# Substitutions in an antibody Fv against a sigma-70 region 4 protein

The target was an RNA polymerase sigma-70 region 4 domain-containing protein from Mycobacteriaceae: MGRMRVAEAMAGLPEAHRAVLNRAYYLGWTTGKIAEDLGIAEVTVKSRLHDALHRLKLTLAATGCDTAPGT

The starting Fv, with heavy (HC) and light (LC) chains each numbered sequentially, was: VH: EVQLVQSGAEVKKPGESLKISCKGSGYTFTYYLVGWVRQMPGKGLEWMGYIFALDSTIRYSEKFKVQVTISADKSISTAYLQWSSLKASDTAMYYCARYGGGFGDMNRMDVWGQGTLVTVSS VL: DIVMTQTPLSLSVTPGQPASISCRSSQSLLMAEGNNALHWYLQKPGQSPQLLIYEASNRASGVPDRFSGSGSGTDFTLKISRVEAEDVGVYYCMQNKHIPYTFGQGTKVEIK

Computed backbone of the complex, before any changes:
């Protein structure tokens, strides 16, 4: 089921979503740190992160990389 | 073992260009920021900027934004600091450092290169 | 820019005695999540800086327990409970809450 799909799925995200998700996922930054670094409101960071994760979930499900239990 | 190895000392003249390097090994280079720090002779540490090689984003200290260019070549796990026209005031030690840290924690410079001494004189 | 101010700038310590270094920031370094974006580095003579303390109070890997950090917001302290010869060098506090990230001026610690 798994391959290096996360990098491919992230490339399909809008740039603003990718910037937030890359910092959260690869750098391990908190939403507060991301907000300070990008110069945007923390609520915007949370919204983009939520939407980015949702889009990744849909992309990974469509390619058969579904990790959610109880499908 | 995580290591950052910098290019060797440079002796240059004003007006010359220079590109110094910082090669990472022992970790996935693109998953961490690499920052650059200047130390002028007998002085303290100054943060210059960082690069996130994964997406090629760069943040600069405003002081250095027009003086230097930060870049990376992720195919060889190397970050660069570059001047198009050196000045005598660029004489300093230049360090690169990786930002490490756990999830939810502040990133901090946990691994440092050995430094590159740049001397600019006529 | 966040100004980081260290005191003292120089400290001469009898071996085995404690040392204390203060760092004050011009703005709060407290993050929304409750941690502080304040880190301490040591630069030994002729060496690159090395991380000692991260997020005000956490020792980095391999750092002896005679080093401790404390403080929050704008006032931070690094303590060495018993200074040893190998602790000689310049100590820097550093903030990475706001770009540009900034260092304190450094505190030179010597053995007398």
């Amino acid at each position: 089921m798994g391959r290096m799909r996360v990098a491919e799925a992230m490339a399909g995200l809008p740039e603003a979503h990718r910037a937030v998700l890359n910092r959260a996922y690869y750098l391990g930054w908190t939403t507060g740190k991301i907000a300070e670094d990008l110069g945007i409101a923390e609520v915007t960071v949370k919204s983009r992160l939520h939407d980015a994760l949702h889009r990744l979930k849909l992309t990974l499900a469509a390619t058969g990389c579904d990790t959610a239990p109880g499908t | 073992e995580v290591q950052l190895v910098q290019s060797g000392a440079e002796v240059k003249k004003p007006g010359e260009s220079l590109k110094i390097s910082c090669k990472g090994s022992g970790y996935t280079f693109t998953y961490y920021l690499v920052g650059w720090v200047r130390q002028m002779p007998g002085k303290g540490l100054e943060w210059m900027g960082y690069i996130f090689a994964l997406d090629s984003t760069i943040r600069y200290s405003e002081k250095f934004k027009v003086q230097v260019t930060i870049s990376a070549d992720k195919s060889i796990s190397t970050a660069y600091l570059q001047w198009s026209s050196l000045k005598a005031s660029d004489t300093a030690m230049y360090y690169c450092a990786r930002y490490g840290g756990g999830f939810g924690d502040m990133n901090r410079m946990d691994v440092w290169g050995q430094g590159t001494l740049v001397t600019v004189s006529s | 820019d966040i100004v980081m101010t260290q005191t003292p700038l120089s400290l001469s310590v009898t071996p085995g005695q404690p040392a204390s270094i203060s760092c004050r920031s011009s703005q709060s370094l407290l993050m929304a999540e409750g941690n502080n974006a304040l880190h301490w580095y040591l630069q030994k003579p002729g060496q690159s800086p090395q991380l000692l303390i991260y997020e005000a109070s956490n020792r980095a890997s391999g750092v002896p327990d005679r080093f401790s950090g404390s403080g929050s917001g704008t006032d931070f302290t690094l303590k060495i409970s018993r200074v040893e010869a190998e602790d000689v060098g310049v100590y820097y506090c550093m903030q990475n809450k706001h770009i540009p990230y900034t260092f304190g001026q450094g505190t030179k610690v010597e053995i007398k």

All structures were modeled, and all binding outcomes were predicted from those models rather than measured.

## HC Gly102Leu + LC Glu33His

With HC Gly102Leu + LC Glu33His swapped in, the Fv ended up a weaker predicted binder than the starting design, which served as the template. HC Gly102 had only grazed target Gly28. LC Glu33 had packed against target Thr30 and hydrogen-bonded to it and to the Gly32 backbone, while lying near the like-charged Glu42. The variant could not be placed reliably, so lost hydrogen bonds and a crowded CDR-H3 were both possible causes.

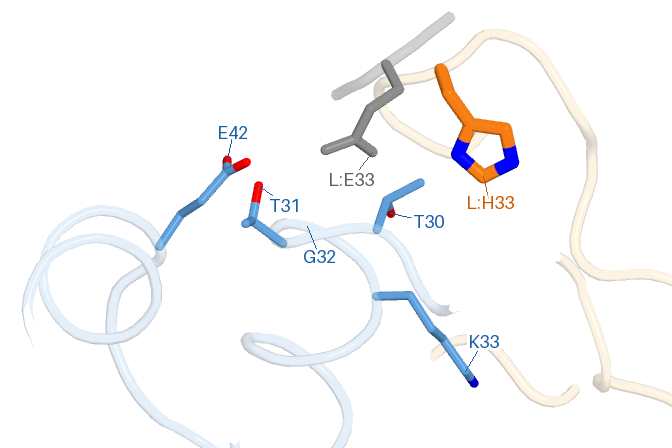
LC Glu33His near target Thr30, Gly32 and Glu42, with the old side chain gray, the new one orange and target residues blue. Here and below, any dashes link polar atoms that lie close in one sampled model; the text goes by what most predictions agree on, which may be fewer bonds.

## HC Tyr31Val + HC Leu54Ser

When HC Tyr31Val + HC Leu54Ser was introduced, the predicted verdict was impaired binding. Both original residues had rested against target Tyr26, and HC Leu54 also against target Asn22. No dependable binding mode emerged, but the smaller replacements probably left the target's aromatic ring less well covered.

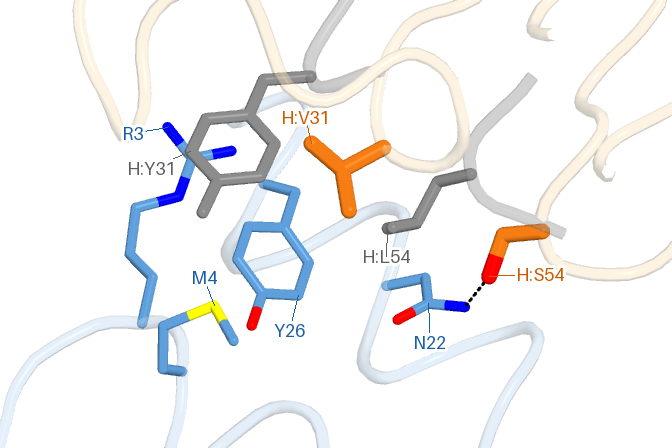
HC Tyr31Val + HC Leu54Ser beside target Asn22 and Tyr26.

## LC Asn96Tyr + LC Tyr101His

The LC Asn96Tyr + LC Tyr101His variant underperformed the template in predicted binding. Both CDR-L3 residues had hydrogen-bonded to target Lys33, LC Asn96 through its backbone. The new geometry was uncertain. A bulky tyrosine might have shifted that backbone, or the shorter histidine might have failed to reach the lysine.

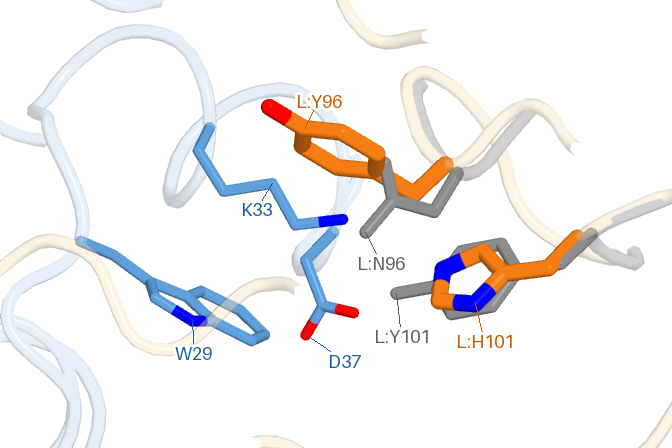
LC Asn96Tyr + LC Tyr101His overlaid on the template's pose, with target Trp29, Lys33 and Asp37.

## HC Leu33Phe + HC Asn107Leu

The HC Leu33Phe + HC Asn107Leu variant showed reduced predicted binding. HC Leu33 had sat against target Leu27 and Trp29, while HC Asn107 had both touched and hydrogen-bonded to that tryptophan. Leucine's side chain cannot make such a bond, and phenylalanine needs more room. Without a trustworthy pose, neither explanation could be checked.

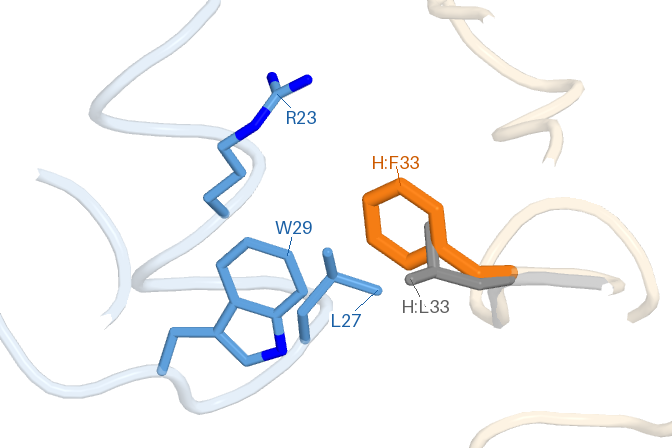
HC Leu33Phe overlaid on the template's pose, with target Arg23, Leu27 and Trp29.

## LC Ala32Asp

Swapping in LC Ala32Asp gave a far stronger predicted binder, which became the template. The CDR-L1 alanine had scarcely reached target Glu42, and aspartate put a negative charge near that acid, normally an unfavorable arrangement.

Elsewhere, LC Glu33 was no longer close to target Glu42, HC Met106 lost its packing against target Lys33, and HC Asn107 lost its packing against target Trp29. The interface may have resettled, but these contacts did not explain so large a gain.

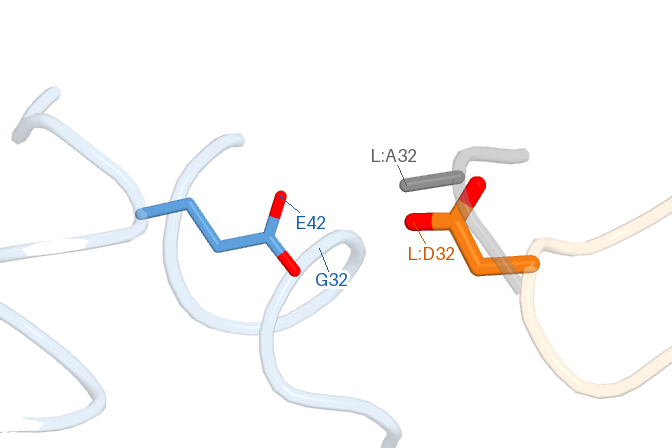
LC Ala32Asp near target Gly32 and Glu42.

## HC Phe52Tyr + LC His98Lys

For HC Phe52Tyr + LC His98Lys, the computed verdict was severe impairment. HC Phe52 had lain against target Asn22 and Leu27, and LC His98 had hydrogen-bonded to target Glu36. Although lysine can pair with glutamate, the model found no convincing arrangement. Burying a new hydroxyl or losing the histidine's bonding geometry could each have been costly.

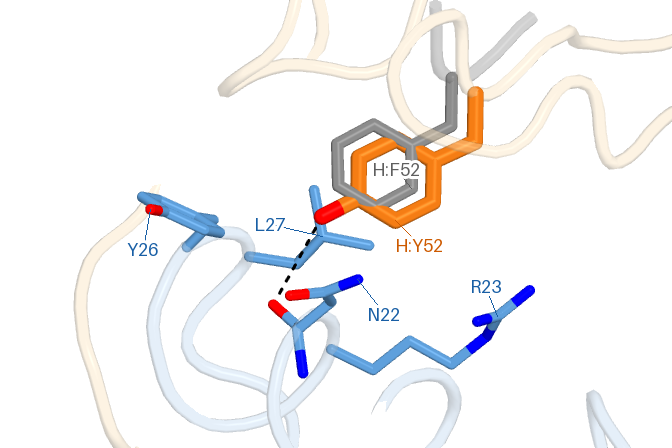
HC Phe52Tyr among target Asn22, Arg23, Tyr26 and Leu27.

## HC Asp55Thr

The HC Asp55Thr variant's predicted binding fell far below the template's. The CDR-H2 aspartate had formed a salt bridge with target Arg23, which neutral threonine cannot reproduce. The variant's contacts were unresolved, but this lone substitution tied the loss to one position and suggested that the charge pair mattered.

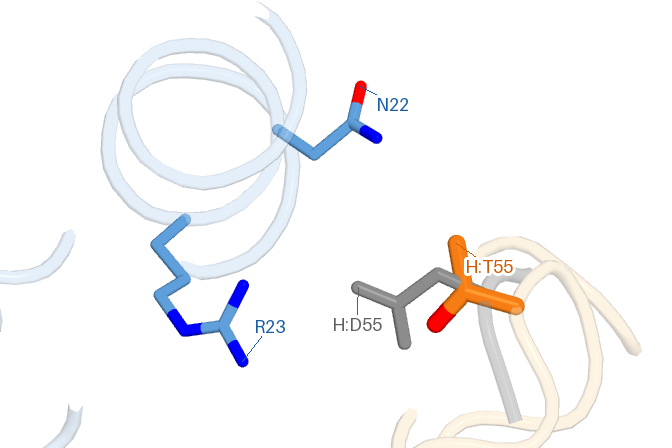
HC Asp55Thr overlaid on the template's pose, with target Asn22 and Arg23.

## HC Leu33Trp + LC Glu33Asn

The HC Leu33Trp + LC Glu33Asn variant showed sharply reduced predicted binding. In the template, HC Leu33 had packed against target Leu27 and LC Glu33 against target Thr30. No reliable complex was obtained. Tryptophan may have been too large for the leucine's space, though this variant could not separate the two substitutions.

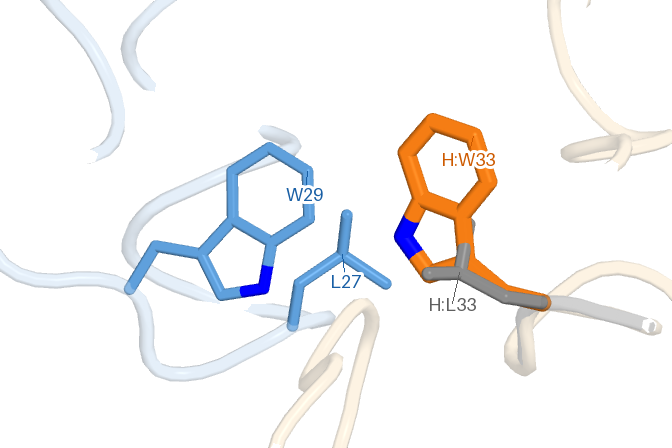
HC Leu33Trp overlaid on the template's pose, with target Leu27 and Trp29.

## HC Leu33Tyr + LC Glu33Gly

With HC Leu33Tyr + LC Glu33Gly, the Fv ended up a much weaker predicted binder. The same contacts with target Leu27 and Thr30 were at stake, and the pose was again uncertain. Another aromatic ring might have crowded HC position 33, while glycine removed the side chain from LC position 33 and might have loosened the loop.

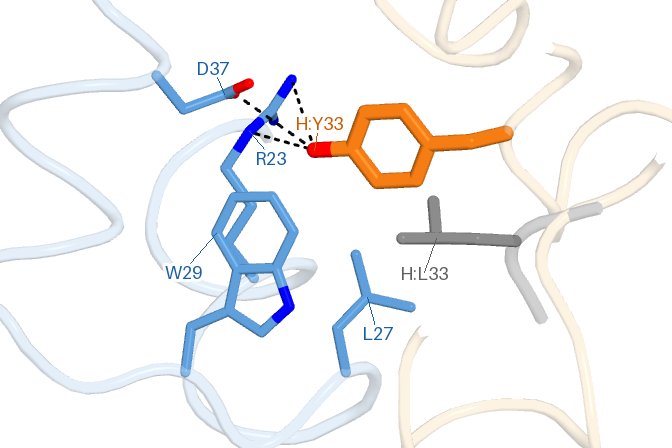
HC Leu33Tyr with target Arg23, Leu27, Trp29 and Asp37.

## LC Met31Glu + LC Glu33Asn

Once LC Met31Glu + LC Glu33Asn was introduced, the predicted verdict was improvement, and both substitutions joined the template. LC Glu31, like the methionine, only brushed target Lys33. LC Asn33 kept the packing against target Thr30, and HC Phe103 gained contact with target Tyr25.

Moving the negative charge along CDR-L1 may have suited the nearby lysine, although no salt bridge appeared and neither substitution could be credited alone. The result also made HC Trp33 the likelier culprit in its earlier pairing with LC Asn33.

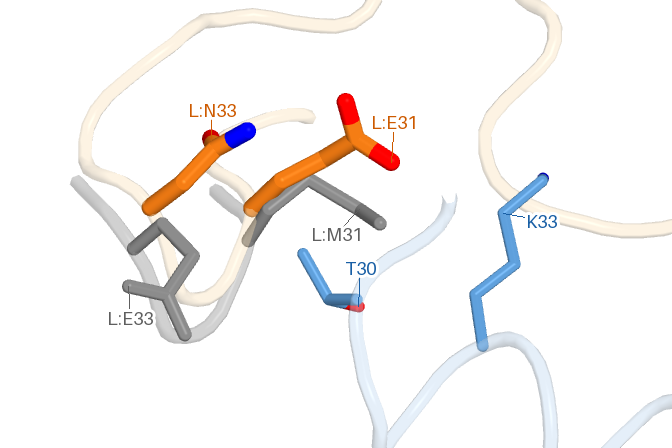
LC Met31Glu + LC Glu33Asn beside target Thr30 and Lys33.

## HC Leu33Phe + HC Tyr50Phe

The HC Leu33Phe + HC Tyr50Phe variant greatly underperformed the template in modeled binding. HC Leu33 had contacted target Leu27 and HC Tyr50 target Trp29, but their replacements could not be positioned with confidence. Every variant with an aromatic residue at HC position 33 had lost ground, which suggested limited room. Each carried a second substitution, however, and here the missing tyrosine hydroxyl could also have mattered.

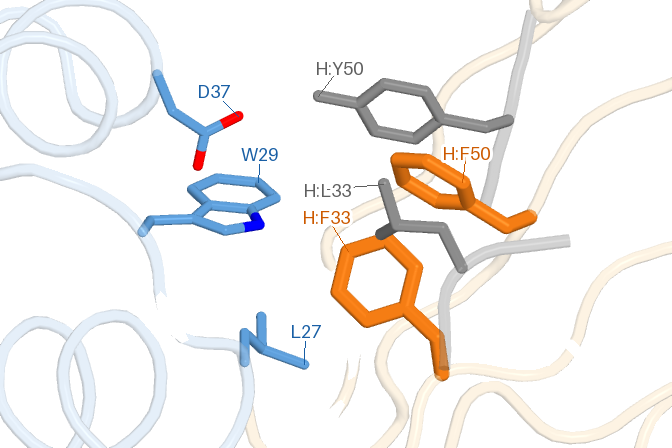
HC Leu33Phe + HC Tyr50Phe with target Leu27, Trp29 and Asp37.

## HC Tyr31Met

The HC Tyr31Met variant showed lower predicted affinity. Methionine still leaned on target Tyr26, as tyrosine had, and HC Tyr50 gained a hydrogen bond to target Asp37. Keeping the contact was therefore not enough. A flat, rigid ring probably matched the target's tyrosine better than a flexible chain did.

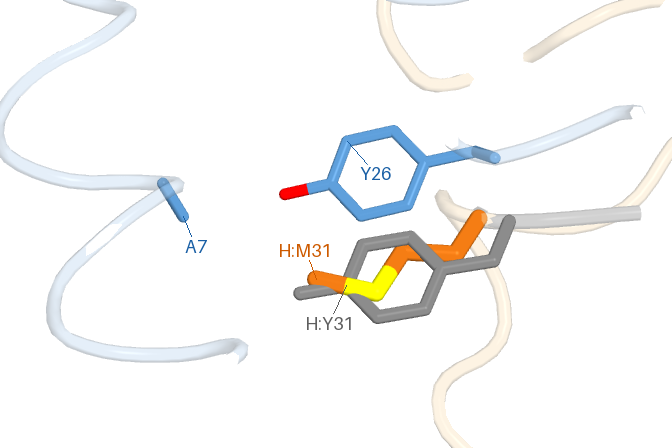
HC Tyr31Met near target Ala7 and Tyr26.

## HC Met106Gly + LC Asp32Gly

Swapping in HC Met106Gly + LC Asp32Gly produced a stronger predicted binder, and both glycines were carried forward. HC Gly106 gave up the methionine's packing against target Leu27 but kept the backbone-to-backbone hydrogen bond with it. LC Gly32 made no steady contact and removed the negative charge near target Glu42. HC Phe103 also gained packing against target Arg3.

Less repulsion or more freedom for CDR-H3 to settle could have explained the gain. Either way, the aspartate at LC position 32 proved dispensable in this setting despite its earlier benefit.

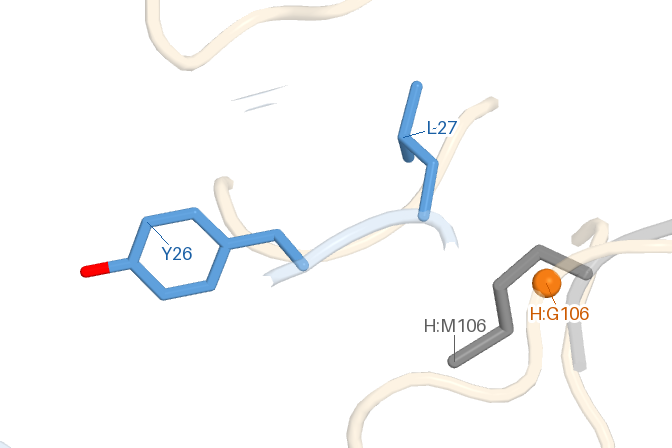
HC Met106Gly beside target Tyr26 and Leu27.

## HC Phe52Met + LC His98Asn

With HC Phe52Met + LC His98Asn introduced, binding was predicted to suffer. HC Met52 kept the contacts with target Asn22 and Leu27 and added Tyr26, while LC Asn98 touched target Glu36 without the histidine's hydrogen bond. HC Tyr50 traded its packing against target Trp29 for hydrogen bonds to Arg23 and Asp37, and HC Leu33 picked up Trp29. HC Arg59 lost both its unfavorable proximity to target Arg23 and its salt bridge with target Asp37. The lost polar interactions may have outweighed the additions.

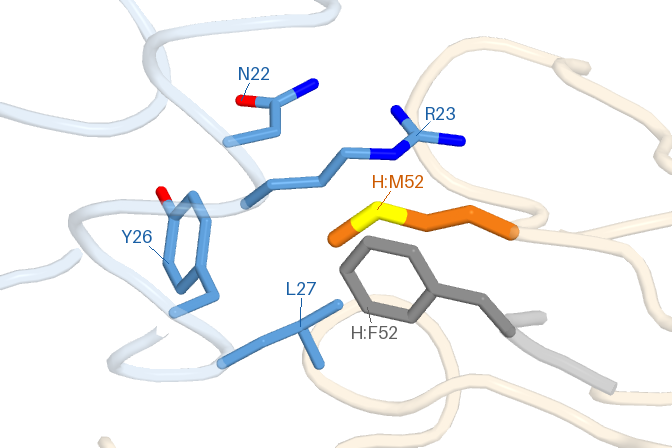
HC Phe52Met among target Asn22, Arg23, Tyr26 and Leu27.

## HC Phe52Trp + HC Leu54Phe

The HC Phe52Trp + HC Leu54Phe variant roughly paralleled the template in predicted binding and was not adopted. HC Trp52 reached target Arg23 and Tyr26 as well as Asn22 and Leu27. HC Phe54 preserved the leucine's contacts with target Asn22 and Tyr26, and LC His98 added packing against target Glu36. Larger rings apparently fitted here, but the extra contact brought no clear advantage.

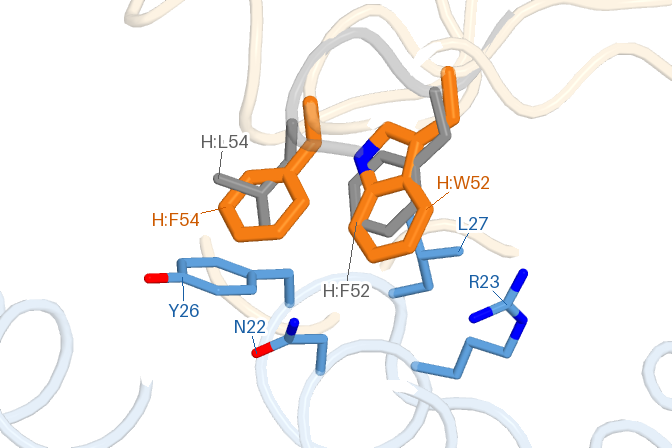
HC Phe52Trp + HC Leu54Phe among target Asn22, Arg23, Tyr26 and Leu27.

## HC Met106Gly + LC Met31Glu + LC Ala32Gly + LC Glu33Asn

The best design carried these four substitutions and was predicted to bind far better than the start: VH: EVQLVQSGAEVKKPGESLKISCKGSGYTFTYYLVGWVRQMPGKGLEWMGYIFALDSTIRYSEKFKVQVTISADKSISTAYLQWSSLKASDTAMYYCARYGGGFGDGNRMDVWGQGTLVTVSS VL: DIVMTQTPLSLSVTPGQPASISCRSSQSLLEGNGNNALHWYLQKPGQSPQLLIYEASNRASGVPDRFSGSGSGTDFTLKISRVEAEDVGVYYCMQNKHIPYTFGQGTKVEIK

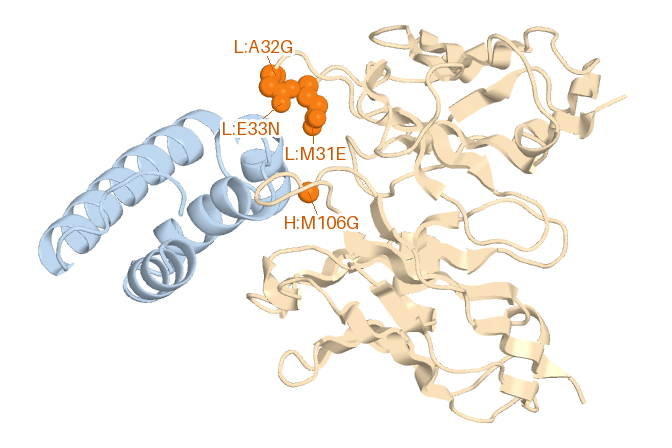
The final complex, with the target pale blue, the Fv pale orange and side chains that differ from the start shown as orange spheres.

## What the predictions favored

The predictions favored hydrophobic cover for the target's Tyr25 to Trp29 stretch. HC Tyr31 and Leu54 met target Tyr26, HC Leu33 and Phe52 met Leu27, HC Tyr50 met Trp29, and HC Phe103 met Tyr25, Tyr26 and Arg3. A ring was preferred at HC position 31, and larger rings were tolerated together at HC positions 52 and 54.

The target's charged residues called for polar partners: an acid at HC position 55 and HC Thr57 for Arg23, HC Arg59 for Asp37, LC His98 for Glu36, and LC Tyr101 and the LC Asn96 backbone for Lys33. Glycine sufficed at HC position 106, which bonded through its backbone. Every predicted gain involved CDR-L1, which fared best with glutamate, glycine and asparagine at LC positions 31 to 33.

The clearest changes to avoid were losing the acid at HC position 55 or the ring at HC position 31. On the weaker evidence of paired substitutions, the predictions also disfavored aromatic residues at HC position 33 and replacement of the CDR-L3 hydrogen-bonding residues.